The target was an SCP domain-containing protein from Kickxellaceae: MLCLINALRSDQNLFPVVYHNKLIQLAQEHAEYQSTHQAVTHVDSAGQIGDRLTRLGFQWSVLAENVGAGAPNVTAMMNVWVKSPRHLANILHPDIKYLGAGVSKGYWVQDFAAPLKNEHNLLKEKIETCPSTSNPTIYT

The starting nanobody, numbered sequentially, was: QLQLVESGGGLVQAGGSLRLSCTASGSTIAMGWFRQGPGKEREFVAVIDWDADMTYYVDSVKGRFTISRDNAKNTLYLQMNSLKSEDTAVYYCAAKTAAEGGKQYWGKGTRVTVSS

Co-folded model of the target and the binder:
């Protein structure tokens, strides 16, 4: 997922994003909510996305979320989002820095955030680049 | 209106080194480098984001290029070592501010030519 997003962002002359553990947790918890309730939704019984991320200890200034269901793999889900102007706008948001992603029983979540100034107690994962620009890399 | 001024481009032999500089006229939250090679589209090279305390490189330059910043001088650097002919490009400085809408500012570019 990260490599596909960053290829799209490079093509649009945007800075890359990177995974953040708290966004990965946020996205996976909501993917499980969606699969349990069999609903594609931004709504979660644990509260609004901003409040859920704040409770995880991440102070944020920008949030964006893409949700979906029924795609058999990451590439298929990304293709659906890229063809949707609203979802693509989240992927290409100029202010986002961090990515989290989750899937549960065919229910997908992709969360993006920017930190509040000086928020940097973060997972320092290396940006994974796609081998030969178009090949996806497995994210875990 | 943020102004970005690059310098340090030139002609260098393969295996050589250059250091690029970019000075910003005001406060920034992230600065980075893009490049456009002959007949190619502009591509991301490296970024430093002090708001997120992170640095990132495109895979083709990893281990050879080092991005750094002098906050006191509002200056971004790109140390380029072990240069290859494929690194021949116009190098553009880019920056973002905390301003609403996340506008990305660009320098004019500095030309790097790597000869074999």

All structures and binding effects were computed rather than measured.

The first variant changed binder methionine 31 to isoleucine, glycine 32 to asparagine and aspartate 51 to tyrosine. Met31 and Gly32 had grazed target Phe15, while Asp51 formed a salt bridge with target Lys97. Computed binding was far weaker. No reliable pose emerged to explain why, and the start remained the baseline.

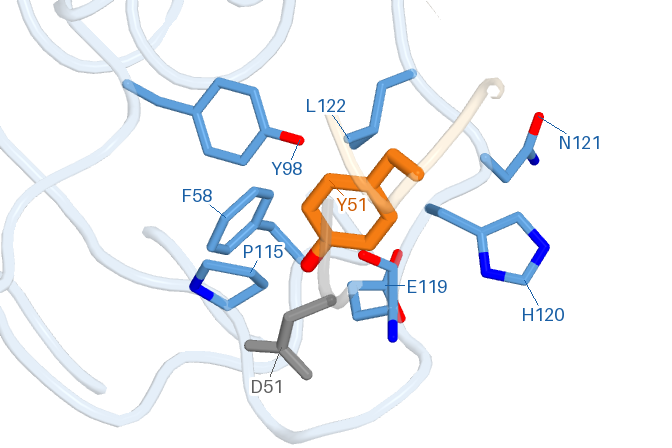
Aspartate 51 (gray) to tyrosine (orange), overlaid on the starting pose near target Tyr98 and Pro115 (blue). Each close-up shows one of several predicted models, with close polar atoms joined by dashes; the description keeps to bonds found in a majority of the models.

Binder glycine 101 to proline altered a residue that brushed target Pro94 and Asp95. The predicted interaction gained strength, making this the baseline. Pro101 only grazed Asp95, while binder Tyr56 gained a hydrogen bond to target Asn6. Proline may have helped by stiffening the loop.

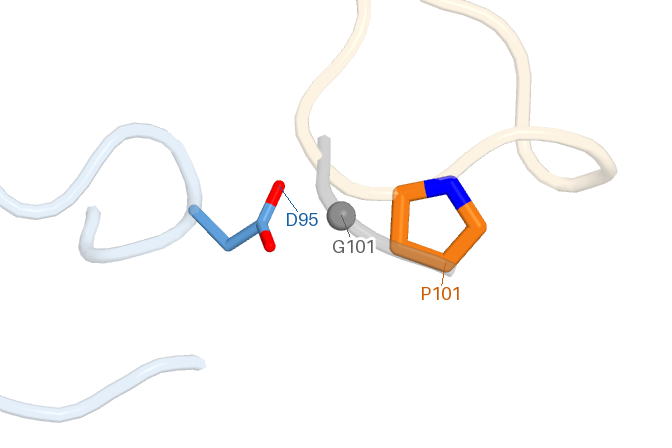
Glycine 101 to proline, beside target Asp95.

Binder glycine 32 to lysine came alone, at the edge of target Phe15. It was classed as sharply reducing predicted affinity. No convincing complex formed, suggesting little room for a long, charged side chain there.

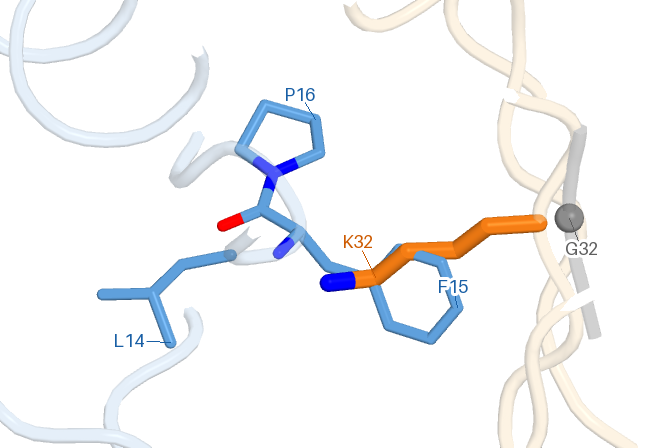
Glycine 32 to lysine, overlaid near target Leu14, Phe15 and Pro16.

Next came binder glycine 32 to glutamate, aspartate 51 to glutamate and tyrosine 56 to histidine. Gly32 had skimmed target Phe15, and Asp51 target Lys97, Pro115 and Lys117. Tyr56 had hydrogen-bonded to target Asn6 and rested against Pro16 and Ile127. The mutations greatly weakened modelled binding. The pose was uncertain, though crowding at position 32 was again plausible.

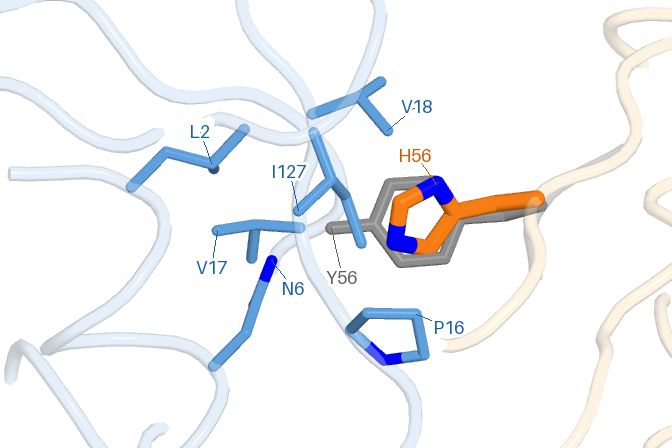
Tyrosine 56 to histidine, overlaid near target Asn6, Pro16 and Ile127.

Another variant combined binder aspartate 49 to proline, alanine 52 to serine, threonine 55 to arginine and alanine 94 to valine. Asp49 had paired with target Lys97, Ala52 had packing and a backbone hydrogen bond with target Tyr98, and Ala94 touched target Phe15. Thr55 had no steady partner. If tested, this variant was expected to fall far behind the baseline. It had no dependable pose, perhaps partly because proline could not replace the charge facing Lys97.

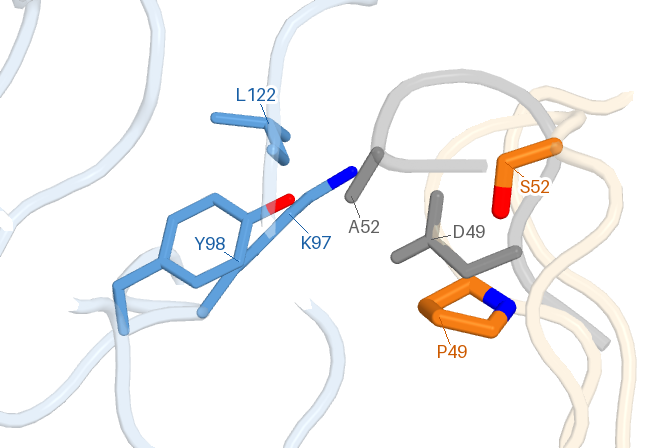
Alanine 52 to serine and aspartate 49 to proline, overlaid near target Lys97 and Tyr98.

Binder alanine 30 to valine, aspartate 49 to tryptophan, aspartate 53 to glutamate and glutamine 104 to methionine followed. The old residues had contacted target Phe15, Lys97, Lys124 and the Asn13 backbone, respectively. If made, these mutations were predicted to improve binding, and all were kept. In a shifted pose, Val30 and Met104 lay against target Phe15, Trp49 against target Val18 and Lys97, and binder Met54 against target Tyr98. Added nonpolar contact may have outweighed the lost salt bridge and hydrogen bonds, though no mutation could be credited alone.

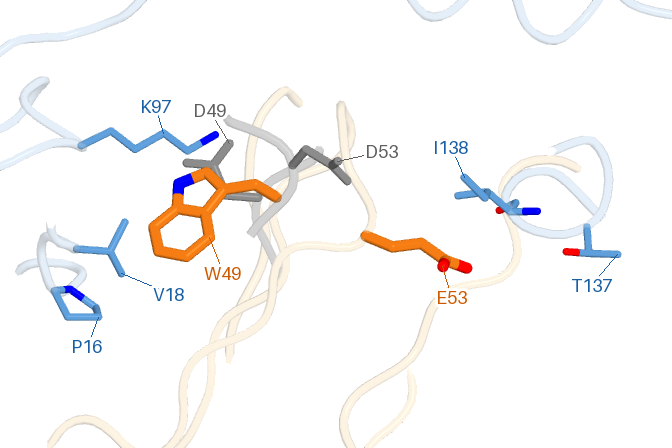
Aspartate 49 to tryptophan and aspartate 53 to glutamate, with target Val18 and Lys97 in the new pose.

Then came binder tryptophan 49 to aspartate, aspartate 51 to glutamate and alanine 52 to isoleucine. Trp49 had covered target Val18 and Lys97, while the other two by now lacked steady contacts. Computed binding was tighter, and this became the baseline. The pose moved again, with Asp49 and Glu51 both forming salt bridges to target Lys97 and Ile52 nestling against target Lys97, Tyr98 and Pro115. Together these probably outweighed losing binder Met54's contact with Tyr98 and binder Lys96's salt bridge to target Asp95.

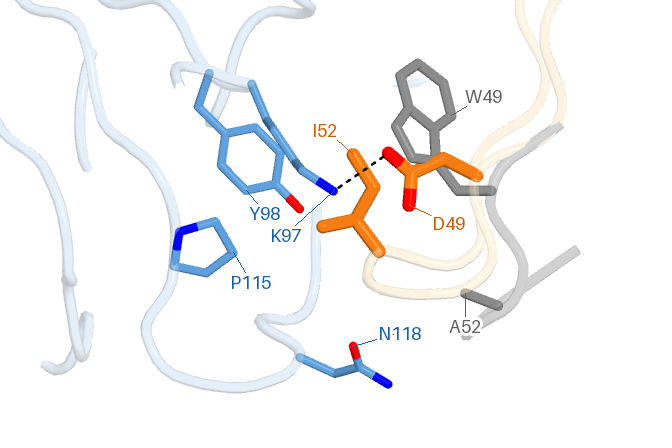
Alanine 52 to isoleucine and tryptophan 49 to aspartate, with target Lys97, Tyr98 and Pro115 in the new pose.

Binder valine 47 to alanine, tyrosine 56 to arginine and glycine 102 to lysine came together. Val47 had touched target Phe15 and Pro16, and Tyr56 target Pro16, Val18 and Ile127, while Gly102 made a backbone hydrogen bond to target Asp95. The modelled interaction lost much of its strength. Ala47 no longer reached Pro16, Arg56 traded Ile127 for target Thr129, and binder Ala94 left Phe15. Lys102's new packing against target Pro94 and Asp95 apparently could not offset the thinner hydrophobic cover.

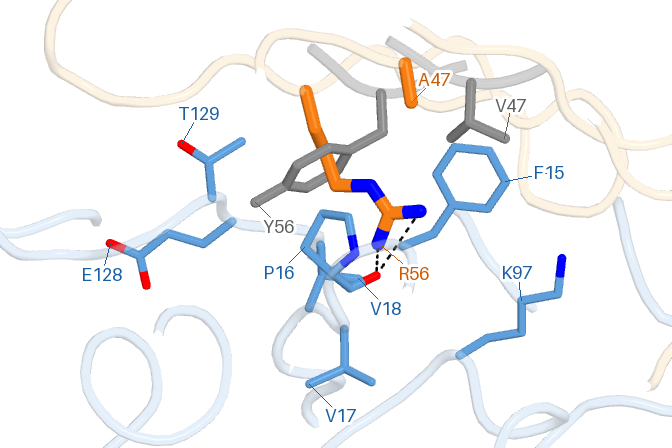
Tyrosine 56 to arginine and valine 47 to alanine, near target Phe15, Pro16, Val18 and Thr129.

The next variant carried binder methionine 31 to tryptophan, glutamate 51 to tyrosine, tyrosine 56 to asparagine and alanine 94 to tyrosine. Met31 and Ala94 had bordered target Phe15, Glu51 had paired with target Lys97, and Tyr56 had covered the target's nonpolar patch of Pro16, Val18 and Ile127. The prediction marked it as strongly affinity-reducing. No trustworthy pose remained, possibly because two large rings crowded Phe15.

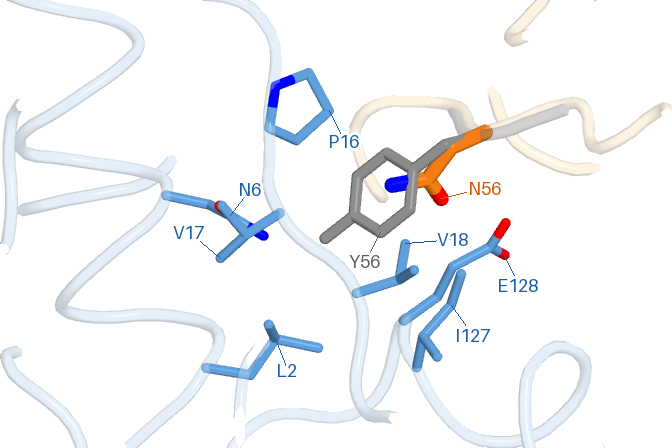
Tyrosine 56 to asparagine, overlaid near target Pro16, Val18 and Ile127.

Binder glycine 32 to arginine, isoleucine 52 to valine, tyrosine 56 to phenylalanine and lysine 96 to alanine were also combined. Gly32 had grazed target Phe15, Ile52 and Tyr56 had occupied their patches around target Tyr98 and Val18, and Lys96 had leaned on Phe15 while hydrogen-bonding to the target's Pro94 backbone. The set severely weakened predicted binding. The binder could not be placed reliably, as with the earlier Gly32 replacements.

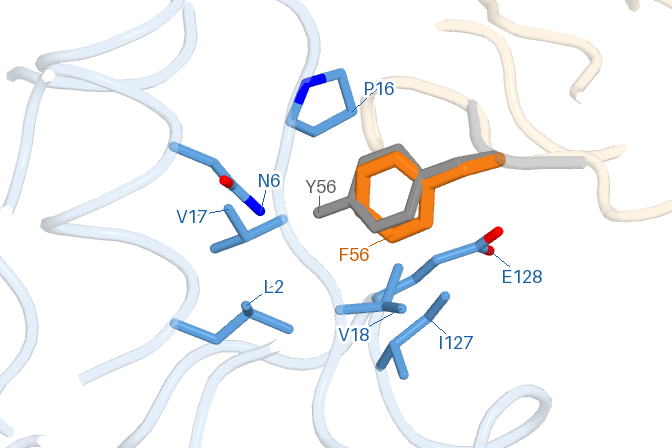
Tyrosine 56 to phenylalanine, overlaid near target Pro16, Val18 and Ile127.

Binder glutamate 51 to aspartate, threonine 55 to isoleucine and methionine 104 to glutamine followed. Glu51 had paired with target Lys97, Thr55 had brushed target Ile127, and Met104 had rested on target Phe15. In a test, this variant was expected to trail the baseline. Ile55 had no steady contact, but Asp51 kept the bridge, Gln104 kept Phe15 and bonded to the target's Asn13 backbone, and binder Lys96 regained target Asp95. The contacts did not explain the decline.

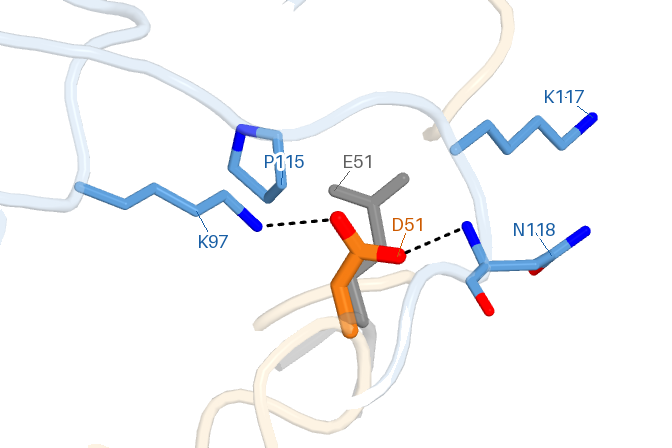
Glutamate 51 to aspartate, near target Lys97 and Pro115.

Another set was binder methionine 54 to phenylalanine, tyrosine 56 to phenylalanine and lysine 96 to aspartate. Met54 and Tyr56 had shared target Val18, and Lys96 had engaged target Phe15 and Pro94. If made, these mutations were expected to compromise binding badly. The pose was unresolved, although Asp96 might have been repelled by target Asp95.

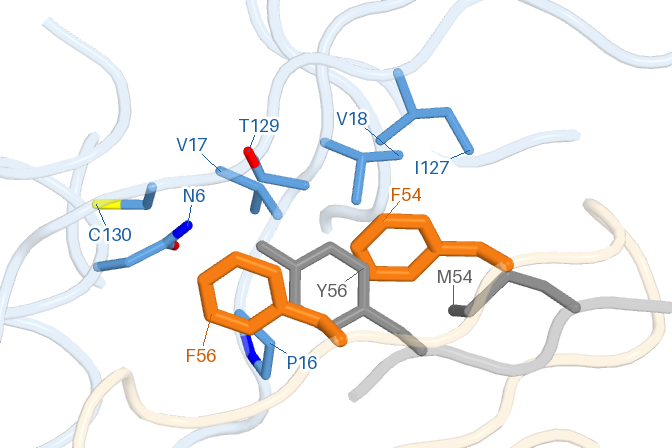
Tyrosine 56 and methionine 54, each to phenylalanine, near target Pro16, Val18 and Ile127.

Binder glycine 32 to alanine, methionine 54 to glutamine, tyrosine 56 to alanine and methionine 104 to aspartate came next. Gly32 and Met104 had bordered target Phe15, and the other two had covered target Val18. Computed binding was much weaker. No credible pose survived, plausibly because both hydrophobic sites lost nonpolar partners.

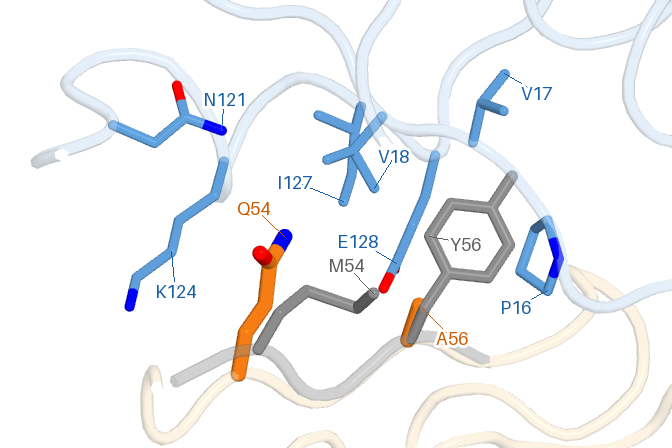
Tyrosine 56 to alanine and methionine 54 to glutamine, overlaid near target Val18 and Ile127.

A further variant joined binder aspartate 49 to glutamate, isoleucine 52 to leucine, tyrosine 56 to phenylalanine and proline 101 to leucine. Asp49 and Ile52 had met target Lys97, Tyr56 had covered the target's Val18 patch, and Pro101 had skimmed target Pro94 and Asp95. The predicted interaction fell far below the baseline's strength. Without a settled pose, the cause remained unclear.

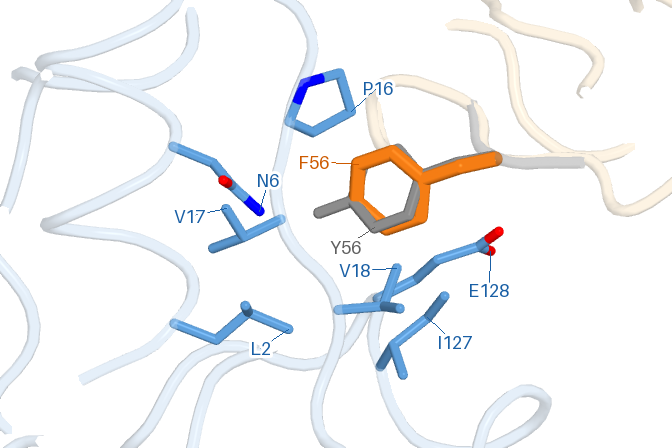
Tyrosine 56 to phenylalanine, overlaid near target Asn6, Pro16 and Val18.

Binder isoleucine 52 to valine, alone, shortened the side chain against target Lys97, Tyr98 and Pro115. It was predicted to be affinity-reducing. Val52 kept those partners, but binder Tyr56 lost target Ile127, so isoleucine's extra carbon may have helped seat the binder.

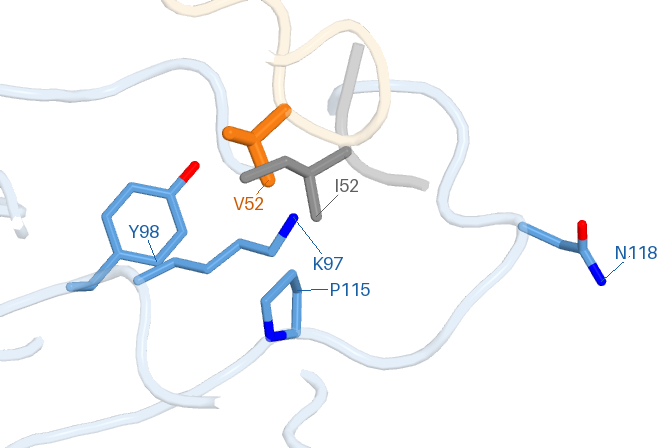
Isoleucine 52 to valine, beside target Lys97, Tyr98 and Pro115.

Binder isoleucine 52 to tryptophan enlarged the side chain at that same site. It greatly weakened modelled binding. Trp52 kept target Tyr98 and Pro115 and reached Leu123, but left Lys97. Binder Glu51 lost its salt bridge, and Tyr56 lost target Ile127. Despite new contacts to target Thr129 and Asp95, the ring seemed too bulky to preserve the fit.

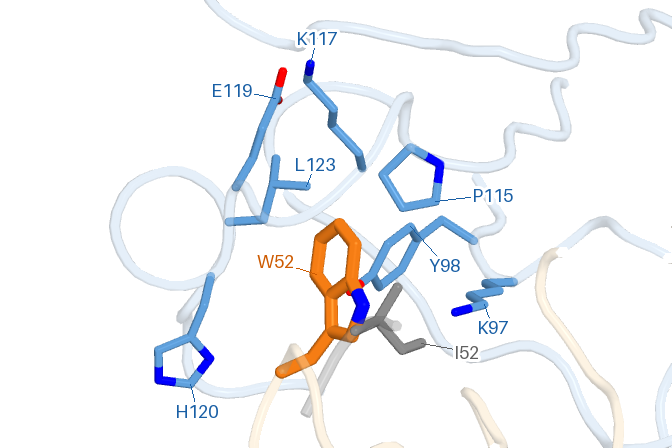
Isoleucine 52 to tryptophan, near target Lys97, Tyr98, Pro115 and Leu123.

Binder valine 47 to isoleucine, glutamate 53 to glutamine and lysine 96 to leucine came together. Val47 had touched target Phe15 and Pro16, Glu53 had a backbone hydrogen bond to target Lys124, and Lys96 had engaged target Phe15 and Pro94. If tested, the variant was expected to land far behind the baseline. The pose shifted, the bonds to Lys124 and Pro94 vanished, binder Phe44 left Phe15, and binder Tyr56 left target Val18 and Ile127. Lost polar anchors or added bulk may have displaced the binder.

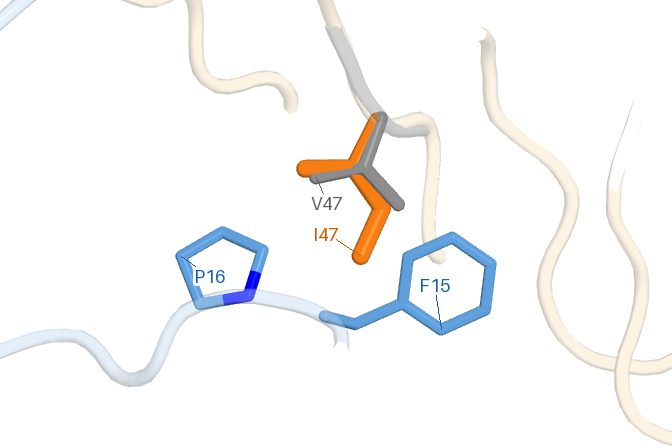
Valine 47 to isoleucine, with target Phe15 and Pro16 in the new pose.

The best design, predicted to bind far better than the start, carried alanine 30 to valine, aspartate 51 to glutamate, alanine 52 to isoleucine, aspartate 53 to glutamate, glycine 101 to proline and glutamine 104 to methionine: QLQLVESGGGLVQAGGSLRLSCTASGSTIVMGWFRQGPGKEREFVAVIDWEIEMTYYVDSVKGRFTISRDNAKNTLYLQMNSLKSEDTAVYYCAAKTAAEPGKMYWGKGTRVTVSS

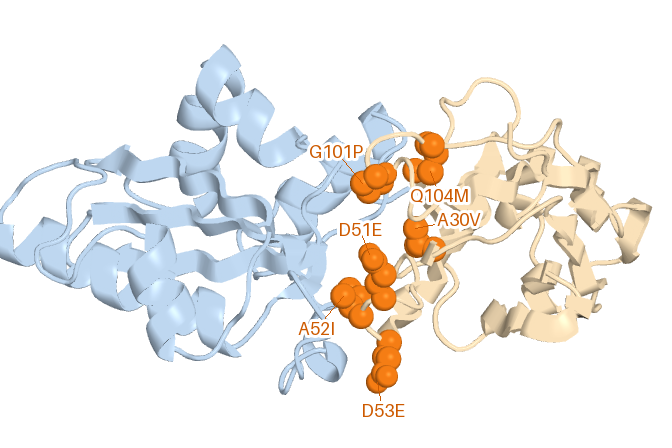
The final complex, with the target pale blue, the binder pale orange and the changed side chains as orange spheres.

Overall, the predictions favored nonpolar cover for target Phe15 and Pro16, supplied by binder Val30, Phe34, Phe44, Val47, Ala94 and Met104, with Met54 and Tyr56 extending it over target Val18. They favored acids at binder positions 49 and 51 facing target Lys97, isoleucine over valine or tryptophan at 52, and proline at 101. Binder Lys96 offered both packing against Phe15 and a hydrogen bond to the target backbone. They argued against lysine at binder position 32, and probably against any side chain there. Every variant replacing binder Tyr56 or Lys96 also fared far worse, so both seemed worth keeping, although neither was changed alone.